Nanobody design against a Nitrosomonas PqqD family chaperone

The target is an HPr-rel-A system PqqD family peptide chaperone from Nitrosomonas sp., possibly a single domain of it. The binder is a 122-residue nanobody, with three binding loops, CDR1 to CDR3. Numbering is sequential along each chain.

Target sequence: MVEGFYPTQAHYSSFVEECWKTLNYGSLIIEEWDGEFTVFQPDAGKTHYLNEMSVQILIYIENNAPAALSTADICDYLVKKFQLQTDTAFPKQINKTLRRFDELGLVKQIS

Starting design: DVQLVESGGGSVQAGGSLRLSCAASGRTSSLIPMAWFRQAPGKEREFVVAIVLSSGRASYADSVKGRFTISVDNAKDTVYLQMNSLKPEDTAVYYCAAKGEVYRLRPSDFYWGLGTQVTVSS

This is the structural model for those sequences.
Amino acid sequence: MVEGFYPTQAHYSSFVEECWKTLNYGSLIIEEWDGEFTVFQPDAGKTHYLNEMSVQILIYIENNAPAALSTADICDYLVKKFQLQTDTAFPKQINKTLRRFDELGLVKQIS
Amino acid sequence: DVQLVESGGGSVQAGGSLRLSCAASGRTSSLIPMAWFRQAPGKEREFVVAIVLSSGRASYADSVKGRFTISVDNAKDTVYLQMNSLKPEDTAVYYCAAKGEVYRLRPSDFYWGLGTQVTVSS
Repeated sequence: MVEGFYPTQAHYSSFVEECWKTLNYGSLIIEEWDGEFTVFQPDAGKTHYLNEMSVQILIYIENNAPAALSTADICDYLVKKFQLQTDTAFPKQINKTLRRFDELGLVKQIS
Repeated sequence: DVQLVESGGGSVQAGGSLRLSCAASGRTSSLIPMAWFRQAPGKEREFVVAIVLSSGRASYADSVKGRFTISVDNAKDTVYLQMNSLKPEDTAVYYCAAKGEVYRLRPSDFYWGLGTQVTVSS
């Protein structure tokens, strides 16, 4: 059995209902460099080095602004966009990324 | 490739109610957020409410929470805004807005309707 190919028969933890909004309404500057990404945050004067999935999380949250998105909403989008086969650890991994983004000031948890 | 047509605007006394509709046509099946914004004369356009169509999750501006309710009829590609307990400060042109799919590295721009006037008399 290949790890990560279990069907996700969704008994989500409460953290998948945590909701997120962008702190950067159209202000982020994103550039691709040979499959890697820089994200410049003008208000903070900071540059972040992110992979594609992380960038797509930020873009999706901004695309749905001003509506907030839950971790579950973001997971569903990523699964569809990247045609992922995921396990029960995937939502936790995405939530960890979102909490890191909150620490960096890229997003804000609102519930 | 999305067109938005608002309806339901009008004049009402303070405390009254109105229901706005926004009919979408064109490519509406993708995960497009839909929203209402409003603009009073001489002021900047402000956010009122948005809904994530895939989940039905709505986000309201604080000024309208508890008074306004957004809903969706997916069969008709139509979004409704029920506005209750209207106040004179709700007077504005109300715009329906939607976004298309995310392309490349940028969020998409909003598609906008032409707007519908709401006037609340004191």

The site centers on the target helix bearing Ile59, Glu62, Asn63 and Asn64 and the following loop, Ala65 to Ser70. Acidic Glu17 and Asp73 lie on one side, and the strand residues Ile30, Glu32 and Phe37 on the other.

All structures and effects on binding here are computed, not measured. Each candidate carries substitutions in the binder and is compared with the current lead, initially the starting design.

1. The first candidate changes proline 33 to phenylalanine in CDR1 and serine 55 to phenylalanine in CDR2. Pro33 rests against target Asn64, and Ser55 grazes target Asp73. Following these substitutions, predicted binding is greatly reduced, and the lead is unchanged. No reliable complex emerges, perhaps because an aromatic ring cannot fit where a compact residue sat.

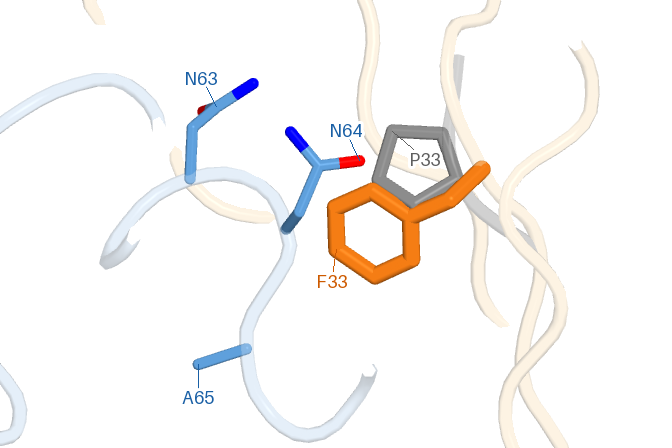
Proline 33 to phenylalanine on the earlier pose, near Asn63, Asn64 and Ala65, with the old side chain gray, the new one orange and target residues blue. Here and below, any dashes link polar atoms that lie close in one sampled model; the text goes by what most predictions agree on, which may be fewer bonds.

2. Next come proline 33 to glutamate and serine 59 to leucine. Pro33 touches target Asn64, while Ser59 in CDR2 meets target Ala67 and hydrogen-bonds to the Ala68 backbone. If you make these substitutions, predicted binding goes down sharply, so neither is kept. The binder's placement becomes uncertain. Leucine lacks serine's hydroxyl, and glutamate may put a charge in a tight space.

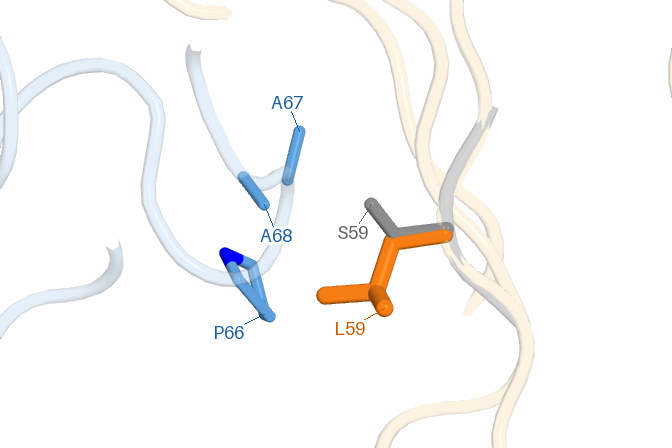
Serine 59 to leucine on the earlier pose, beside target Pro66, Ala67 and Ala68.

3. This candidate changes isoleucine 32 to leucine in CDR1 and proline 107 to arginine in CDR3. Ile32 has no consistent partner, and Pro107 lies against target Glu62 and Asn63. The modeled complex suggests that the pair tightens binding, and it becomes the current lead. Leu32 reaches target Tyr60 and Asn63. Arg107 forms a salt bridge with target Glu62, bonds to the Leu28 backbone and touches Gly26 and Ile59. Charge pairing and better packing probably outweigh the bonds to Asn63 that binder Lys99 and Gly100 lose.

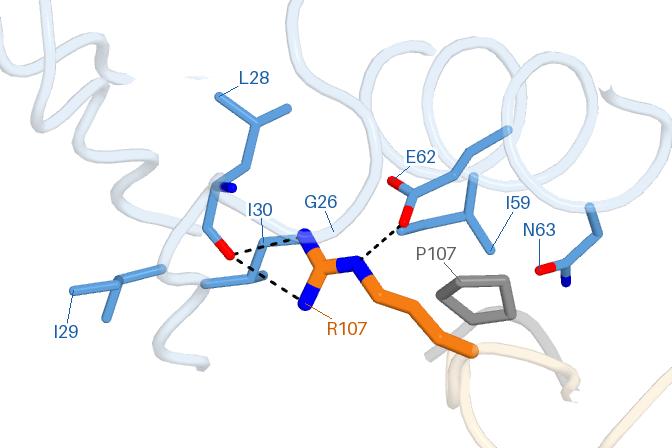
Proline 107 to arginine, with target Gly26, Leu28, Ile59 and Glu62.

4. Two CDR3 residues change, lysine 99 to proline and serine 108 to methionine. Lys99 hydrogen-bonds to target Tyr25 and the backbones of Glu62 and Ala65, while the Ser108 backbone bonds to target Asn63. Following these substitutions, computed binding is much weaker, and both are dropped. There is no dependable pose. Proline removes the amine that made lysine's bonds, and methionine may crowd the helix.

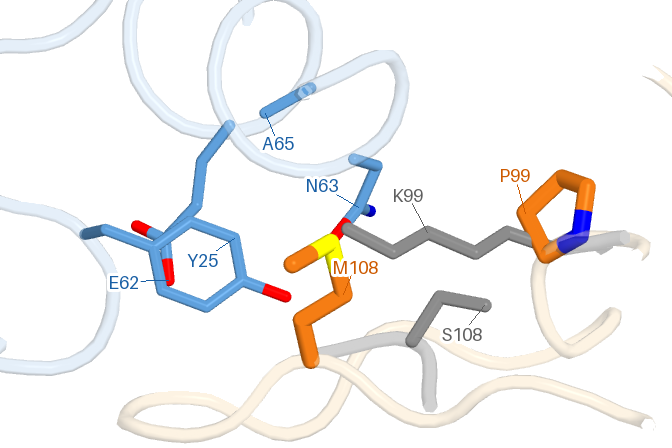
Lysine 99 to proline and serine 108 to methionine on the earlier pose, near target Tyr25, Glu62, Asn63 and Ala65.

5. In CDR2, the substitutions are serine 54 to glycine and serine 55 to leucine. Ser54 brushes target Tyr60, and Ser55 now hydrogen-bonds to target Asp73. With these changes, predicted binding goes down, and the lead stays. The binder shifts, with Gly54 bonding to target Lys80 and Leu55 lying against Asp73, Asp76 and Tyr77. A greasy side chain probably suits those carboxylates poorly, and the move costs binder Pro33 and Ala50 their contacts.

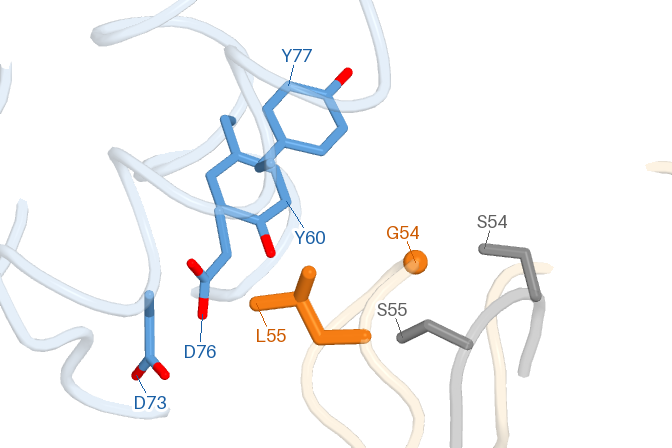
Serine 54 to glycine and serine 55 to leucine, with the old binder laid onto the new pose, near target Tyr60, Asp73, Asp76 and Tyr77.

6. Here the changes are leucine 32 to aspartate and glutamate 101 to phenylalanine. Leu32 sits against target Tyr60 and Asn63, and Glu101 in CDR3 hydrogen-bonds to target Tyr77. Modeling suggests that the pair greatly loosens binding, and it is set aside. The binder finds no settled position. Swapping a nonpolar contact for a charge, and a polar contact for a ring, plausibly mismatches both spots.

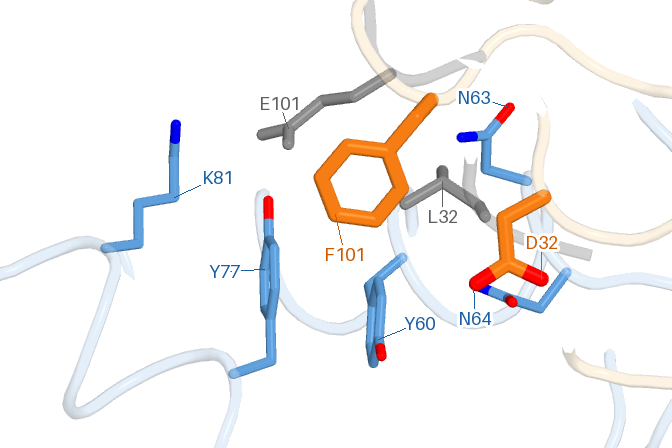
Leucine 32 to aspartate and glutamate 101 to phenylalanine, near target Tyr60, Asn63 and Tyr77.

7. This candidate takes leucine 105 to tyrosine and serine 108 to leucine, both in CDR3. Leu105 touches target Phe37, Val55 and Gln56, and Ser108 holds Asn63 through its backbone. Following these substitutions, predicted binding is reduced, so neither carries forward. Tyr105 still finds a hydrophobic patch, formed by target Ile30, Phe37, Val55 and Ile59. Leu108 loses hold of the target, however, and binder Ser55 releases Asp73, which may explain the decline.

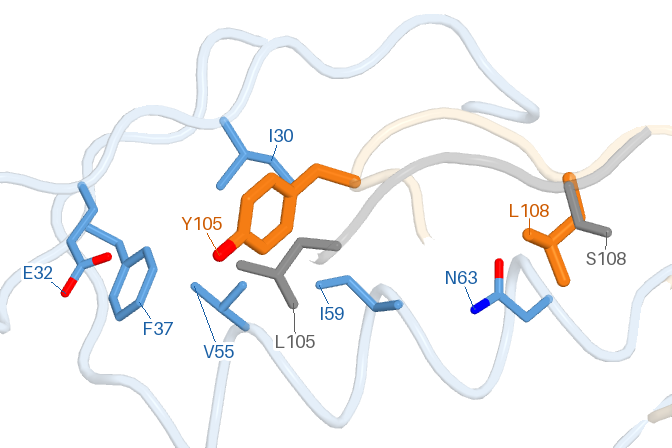
Leucine 105 to tyrosine and serine 108 to leucine, with the old binder laid onto the new pose, near target Ile30, Phe37, Val55, Ile59 and Asn63.

8. The next pair is serine 59 to phenylalanine and glutamate 101 to leucine. Ser59 bonds to the target's Ala68 backbone, and Glu101 to its Tyr77. If you make these changes, computed binding falls steeply, and the lead stands. Phe59 lies against target Ala67, Ala68 and Ile110, while Leu101 has no lasting contact. The added packing apparently cannot replace the lost hydrogen bonds.

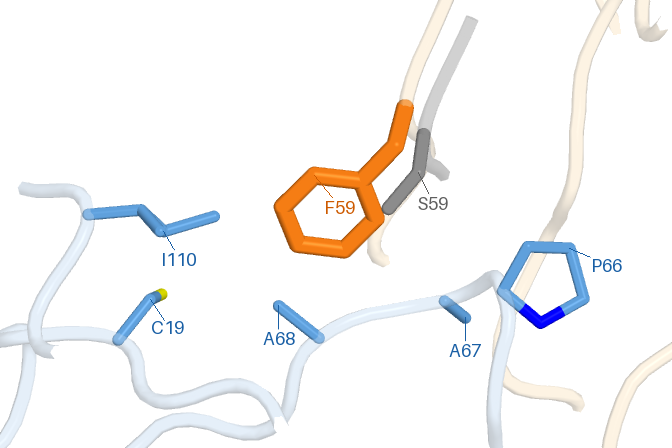
Serine 59 to phenylalanine, beside target Ala67, Ala68 and Ile110.

9. In CDR3, the substitutions are arginine 104 to tyrosine and aspartate 109 to glutamine. Arg104 forms a salt bridge with target Glu32, and Asp109 has no regular partner. The modeled complex suggests that this tightens binding, making it the current lead. Tyr104 hydrogen-bonds to Glu32, Gln109 stays off the target, and the binder's framework Phe37 gains contact with target Pro66. Tyrosine may serve Glu32 with a less flexible side chain, though removing the charge at 109 could also contribute.

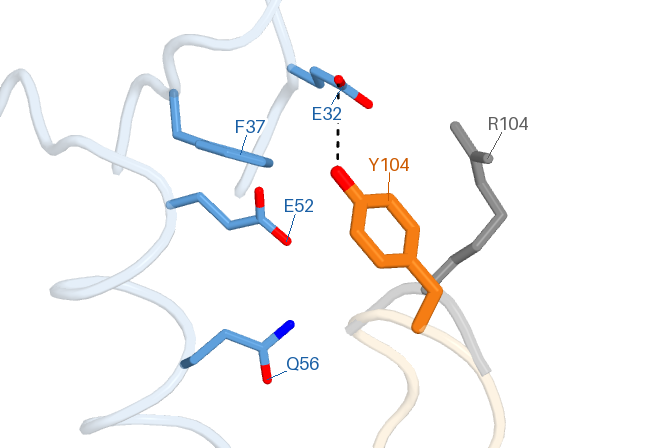
Arginine 104 to tyrosine, with target Glu32, Phe37, Glu52 and Gln56.

10. This candidate changes leucine 32 to threonine and tyrosine 104 to methionine. Leu32 touches target Asn63, and Tyr104 bonds to target Glu32. Following these substitutions, predicted binding is greatly reduced, and both are discarded. Thr32 bonds to target Asn64, but Met104 has no stable partner, and binder Lys99 loses its bonds to the target backbone. Those losses probably outweigh the gain.

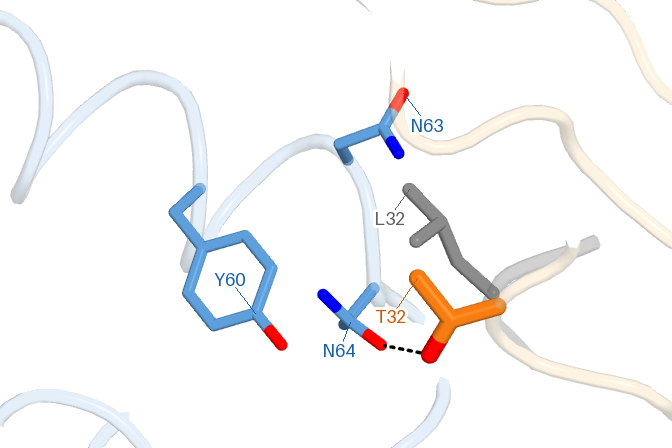
Leucine 32 to threonine, near target Tyr60, Asn63 and Asn64.

11. Proline 33 to phenylalanine is now paired with serine 108 to isoleucine. The old residues meet target Asn64 and Asn63, respectively. With this pair, predicted binding goes down a long way, leaving the lead in place. No trustworthy complex forms. Both substitutions add bulk at the end of the target helix, where room is probably scarce.

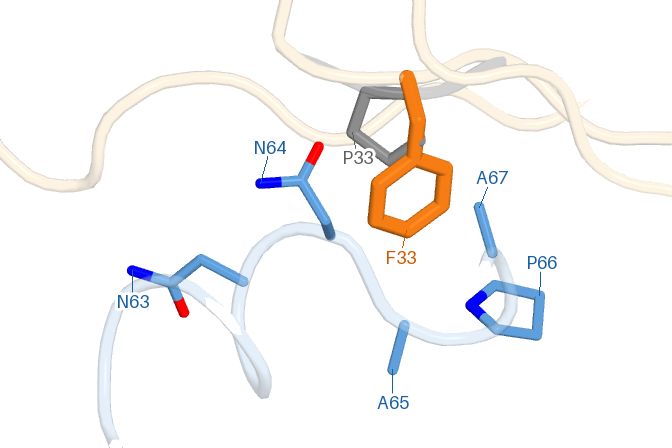
Proline 33 to phenylalanine on the earlier pose, beside target Asn63 through Ala67.

12. The substitutions here are proline 33 to valine and leucine 105 to proline. Pro33 touches target Asn64, and Leu105 contacts target Phe37 and Ile59. Modeling suggests much looser binding, so the candidate is dropped. Its pose is unresolved. Valine is small, so proline's rigidity may matter at 33 as well as its size, but a new proline distorting CDR3 could equally be responsible.

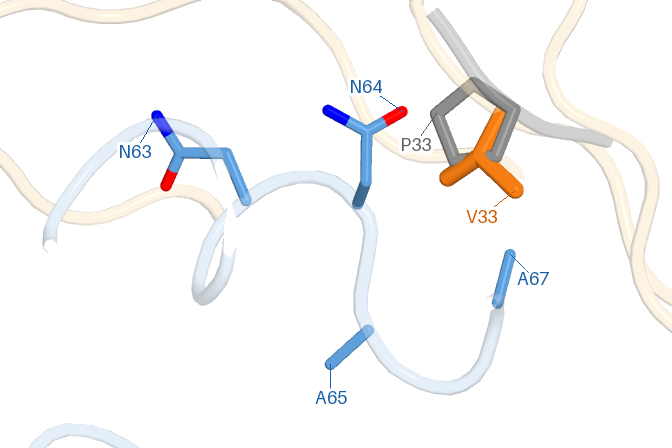
Proline 33 to valine, near target Asn63, Asn64, Ala65 and Ala67.

13. This candidate combines serine 54 to proline with tyrosine 104 to leucine. Ser54 skims target Tyr60, and Tyr104 bonds to target Glu32. Following these substitutions, computed binding is strongly reduced, and neither is kept. The binder moves, bringing Pro54 to target Tyr77 and Lys80, and Leu104 to target Phe37 and Ile59. Leucine cannot bond to Glu32, and binder Arg57 loses its salt bridge to target Glu17, both likely costs.

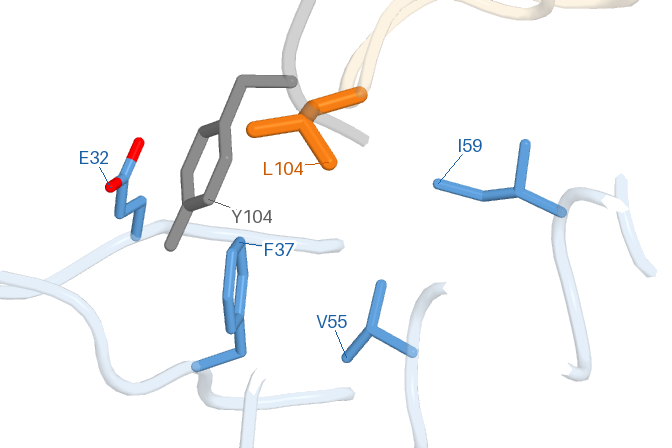
Tyrosine 104 to leucine, with the old binder laid onto the new pose, near target Glu32, Phe37, Val55 and Ile59.

14. Next are arginine 57 to glutamate and serine 108 to lysine. Arg57 in CDR2 forms salt bridges with target Glu17 and Asp73 and bonds to Ser70, while Ser108 holds target Asn63. If you make these substitutions, predicted binding drops sharply, and the lead is retained. The complex cannot be placed reliably. Glutamate would likely be repelled by the acidic residues, and lysine may be too long for position 108.

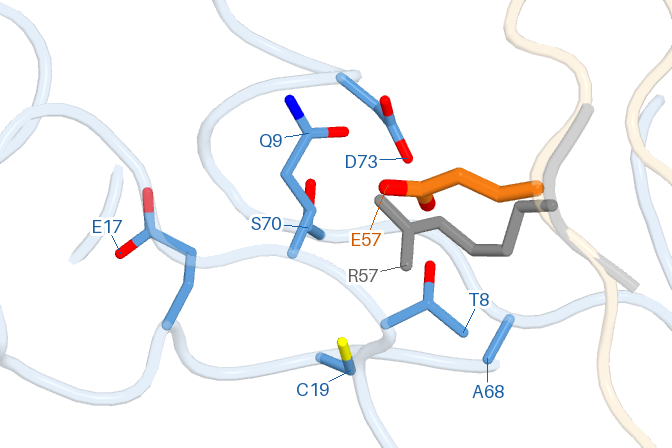
Arginine 57 to glutamate, near target Glu17, Ser70 and Asp73.

15. This candidate changes serine 54 to alanine in CDR2 and valine 102 to serine in CDR3. The old residues only graze target Tyr60 and Asn63, respectively. The modeled complex suggests that the pair tightens binding, and it becomes the current lead. Ala54 remains peripheral, while Ser102 hydrogen-bonds to Asn63. Binder Ser108 adds a bond to Asn63 as Arg106 loses its own, and the Leu105 backbone bonds to target Tyr25. A small hydroxyl plausibly suits the asparagine's amide better than valine does, though the two substitutions are not tested separately.

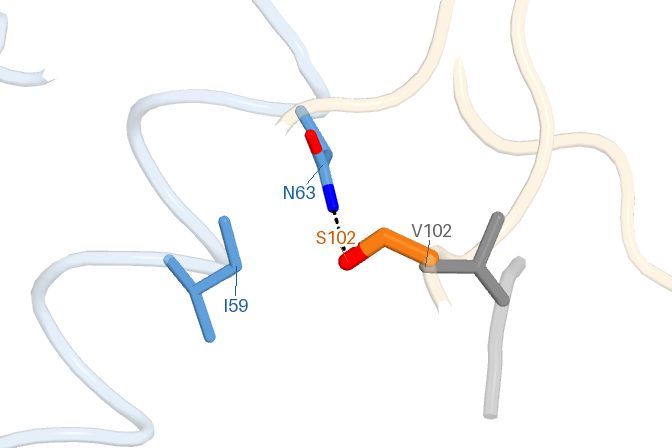
Valine 102 to serine, beside target Ile59 and Asn63.

16. Here the changes are arginine 57 to tyrosine and serine 108 to glutamine. Arg57 engages target Glu17, Ser70 and Asp73, and Ser108 bonds to target Asn63 through backbone and side chain. Following these substitutions, predicted binding is greatly reduced, so both are dropped. Tyr57 rests on target Cys19 and Ala68 without salt bridges, and Gln108 only brushes Glu62 and Asn63. Polarity alone seems insufficient at either position.

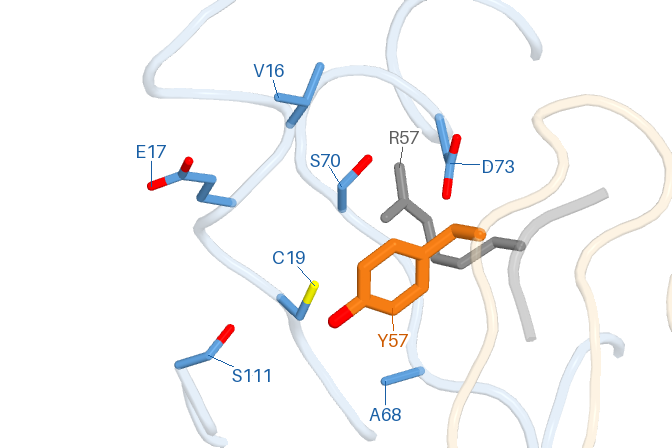
Arginine 57 to tyrosine, with target Glu17, Cys19, Ala68 and Asp73.

17. This candidate pairs alanine 50 to serine with tyrosine 104 to leucine. Ala50 in CDR2 nestles against target Pro66 and Ala67, and Tyr104 bonds to and leans on target Glu32. With these changes, computed binding goes down steeply, and the lead stays. No clear pose results. Leucine again removes the partner for Glu32, and a hydroxyl at 50 may suit the nonpolar loop poorly.

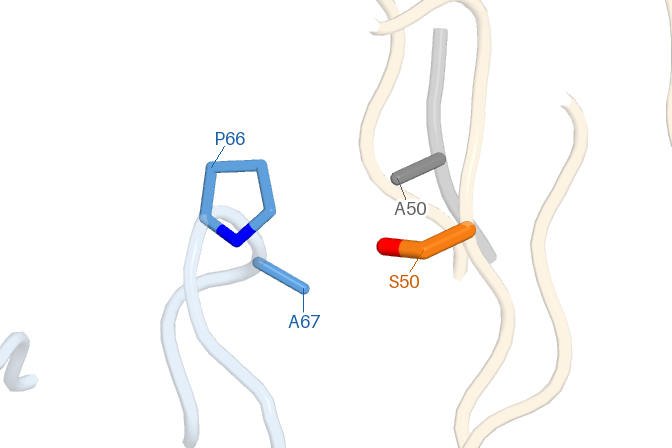
Alanine 50 to serine, against target Pro66 and Ala67.

18. The substitutions are valine 52 to threonine in CDR2 and leucine 105 to isoleucine. Val52 touches target Leu69, while Leu105 contacts target Phe37 and Val55 and bonds to Tyr25 through its backbone. Modeling suggests that the pair greatly loosens binding, and it is not kept. Thr52 still meets Leu69, but Ile105 moves to target Ile30 and Ile59 without the Tyr25 bond, and binder Tyr104 loses its bond to Glu32. Branching next to the backbone may displace this stretch of CDR3.

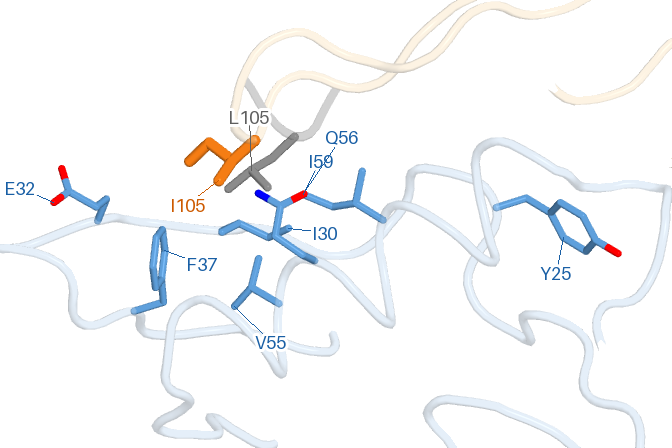
Leucine 105 to isoleucine, among target Tyr25, Ile30, Phe37, Val55 and Ile59.

19. In CDR2, the changes are serine 55 to proline and arginine 57 to isoleucine. Ser55 bonds to target Asp73, and Arg57 to target Glu17, Ser70 and Asp73. Following these substitutions, predicted binding is much reduced, and the lead is unchanged. The binder's position is indeterminate, probably because neither new side chain can satisfy the acidic patch.

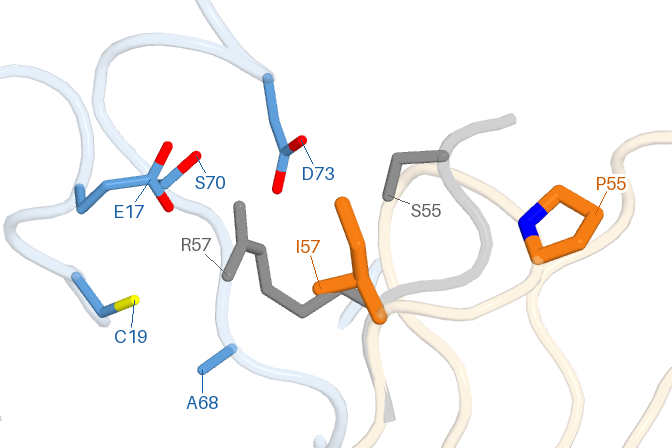
Serine 55 to proline and arginine 57 to isoleucine on the earlier pose, near target Glu17, Ser70 and Asp73.

The best design overall is candidate 15, with a confidently modeled interface and far better predicted binding than the start. It carries isoleucine 32 to leucine, serine 54 to alanine, valine 102 to serine, arginine 104 to tyrosine, proline 107 to arginine and aspartate 109 to glutamine.

Final design: DVQLVESGGGSVQAGGSLRLSCAASGRTSSLLPMAWFRQAPGKEREFVVAIVLASGRASYADSVKGRFTISVDNAKDTVYLQMNSLKPEDTAVYYCAAKGESYYLRRSQFYWGLGTQVTVSS

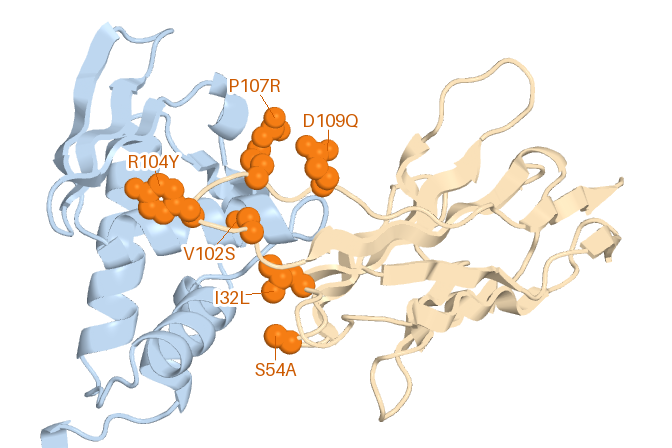
The whole final complex, with the target pale blue, the binder pale orange and side chains that differ from the start as orange spheres.

Because substitutions come in pairs, preferences at single positions are inferences. The predictions favor a polar partner for each acidic spot on the target: binder Arg57 for Glu17 and Asp73, Ser55 for Asp73, Arg107 for Glu62 and Tyr104 for Glu32. At the end of the target helix, they favor small hydroxyls at binder positions 102 and 108 for Asn63, with Leu32 and Pro33 fitted alongside and Lys99 bonding to the backbone.

On the target loop, the predictions favor nonpolar binder residues (Phe47, Ala50, Val52 and Phe110) against Pro66, Ala67 and Leu69, plus Ser59 for the Ala68 backbone. Binder Leu105 suits the patch at target Phe37 and Val55. They disfavor replacing Pro33, enlarging Ser108, removing the positive charge at 57, and trading the hydrogen bonds at 55, 59, 101 or 104 for nonpolar bulk.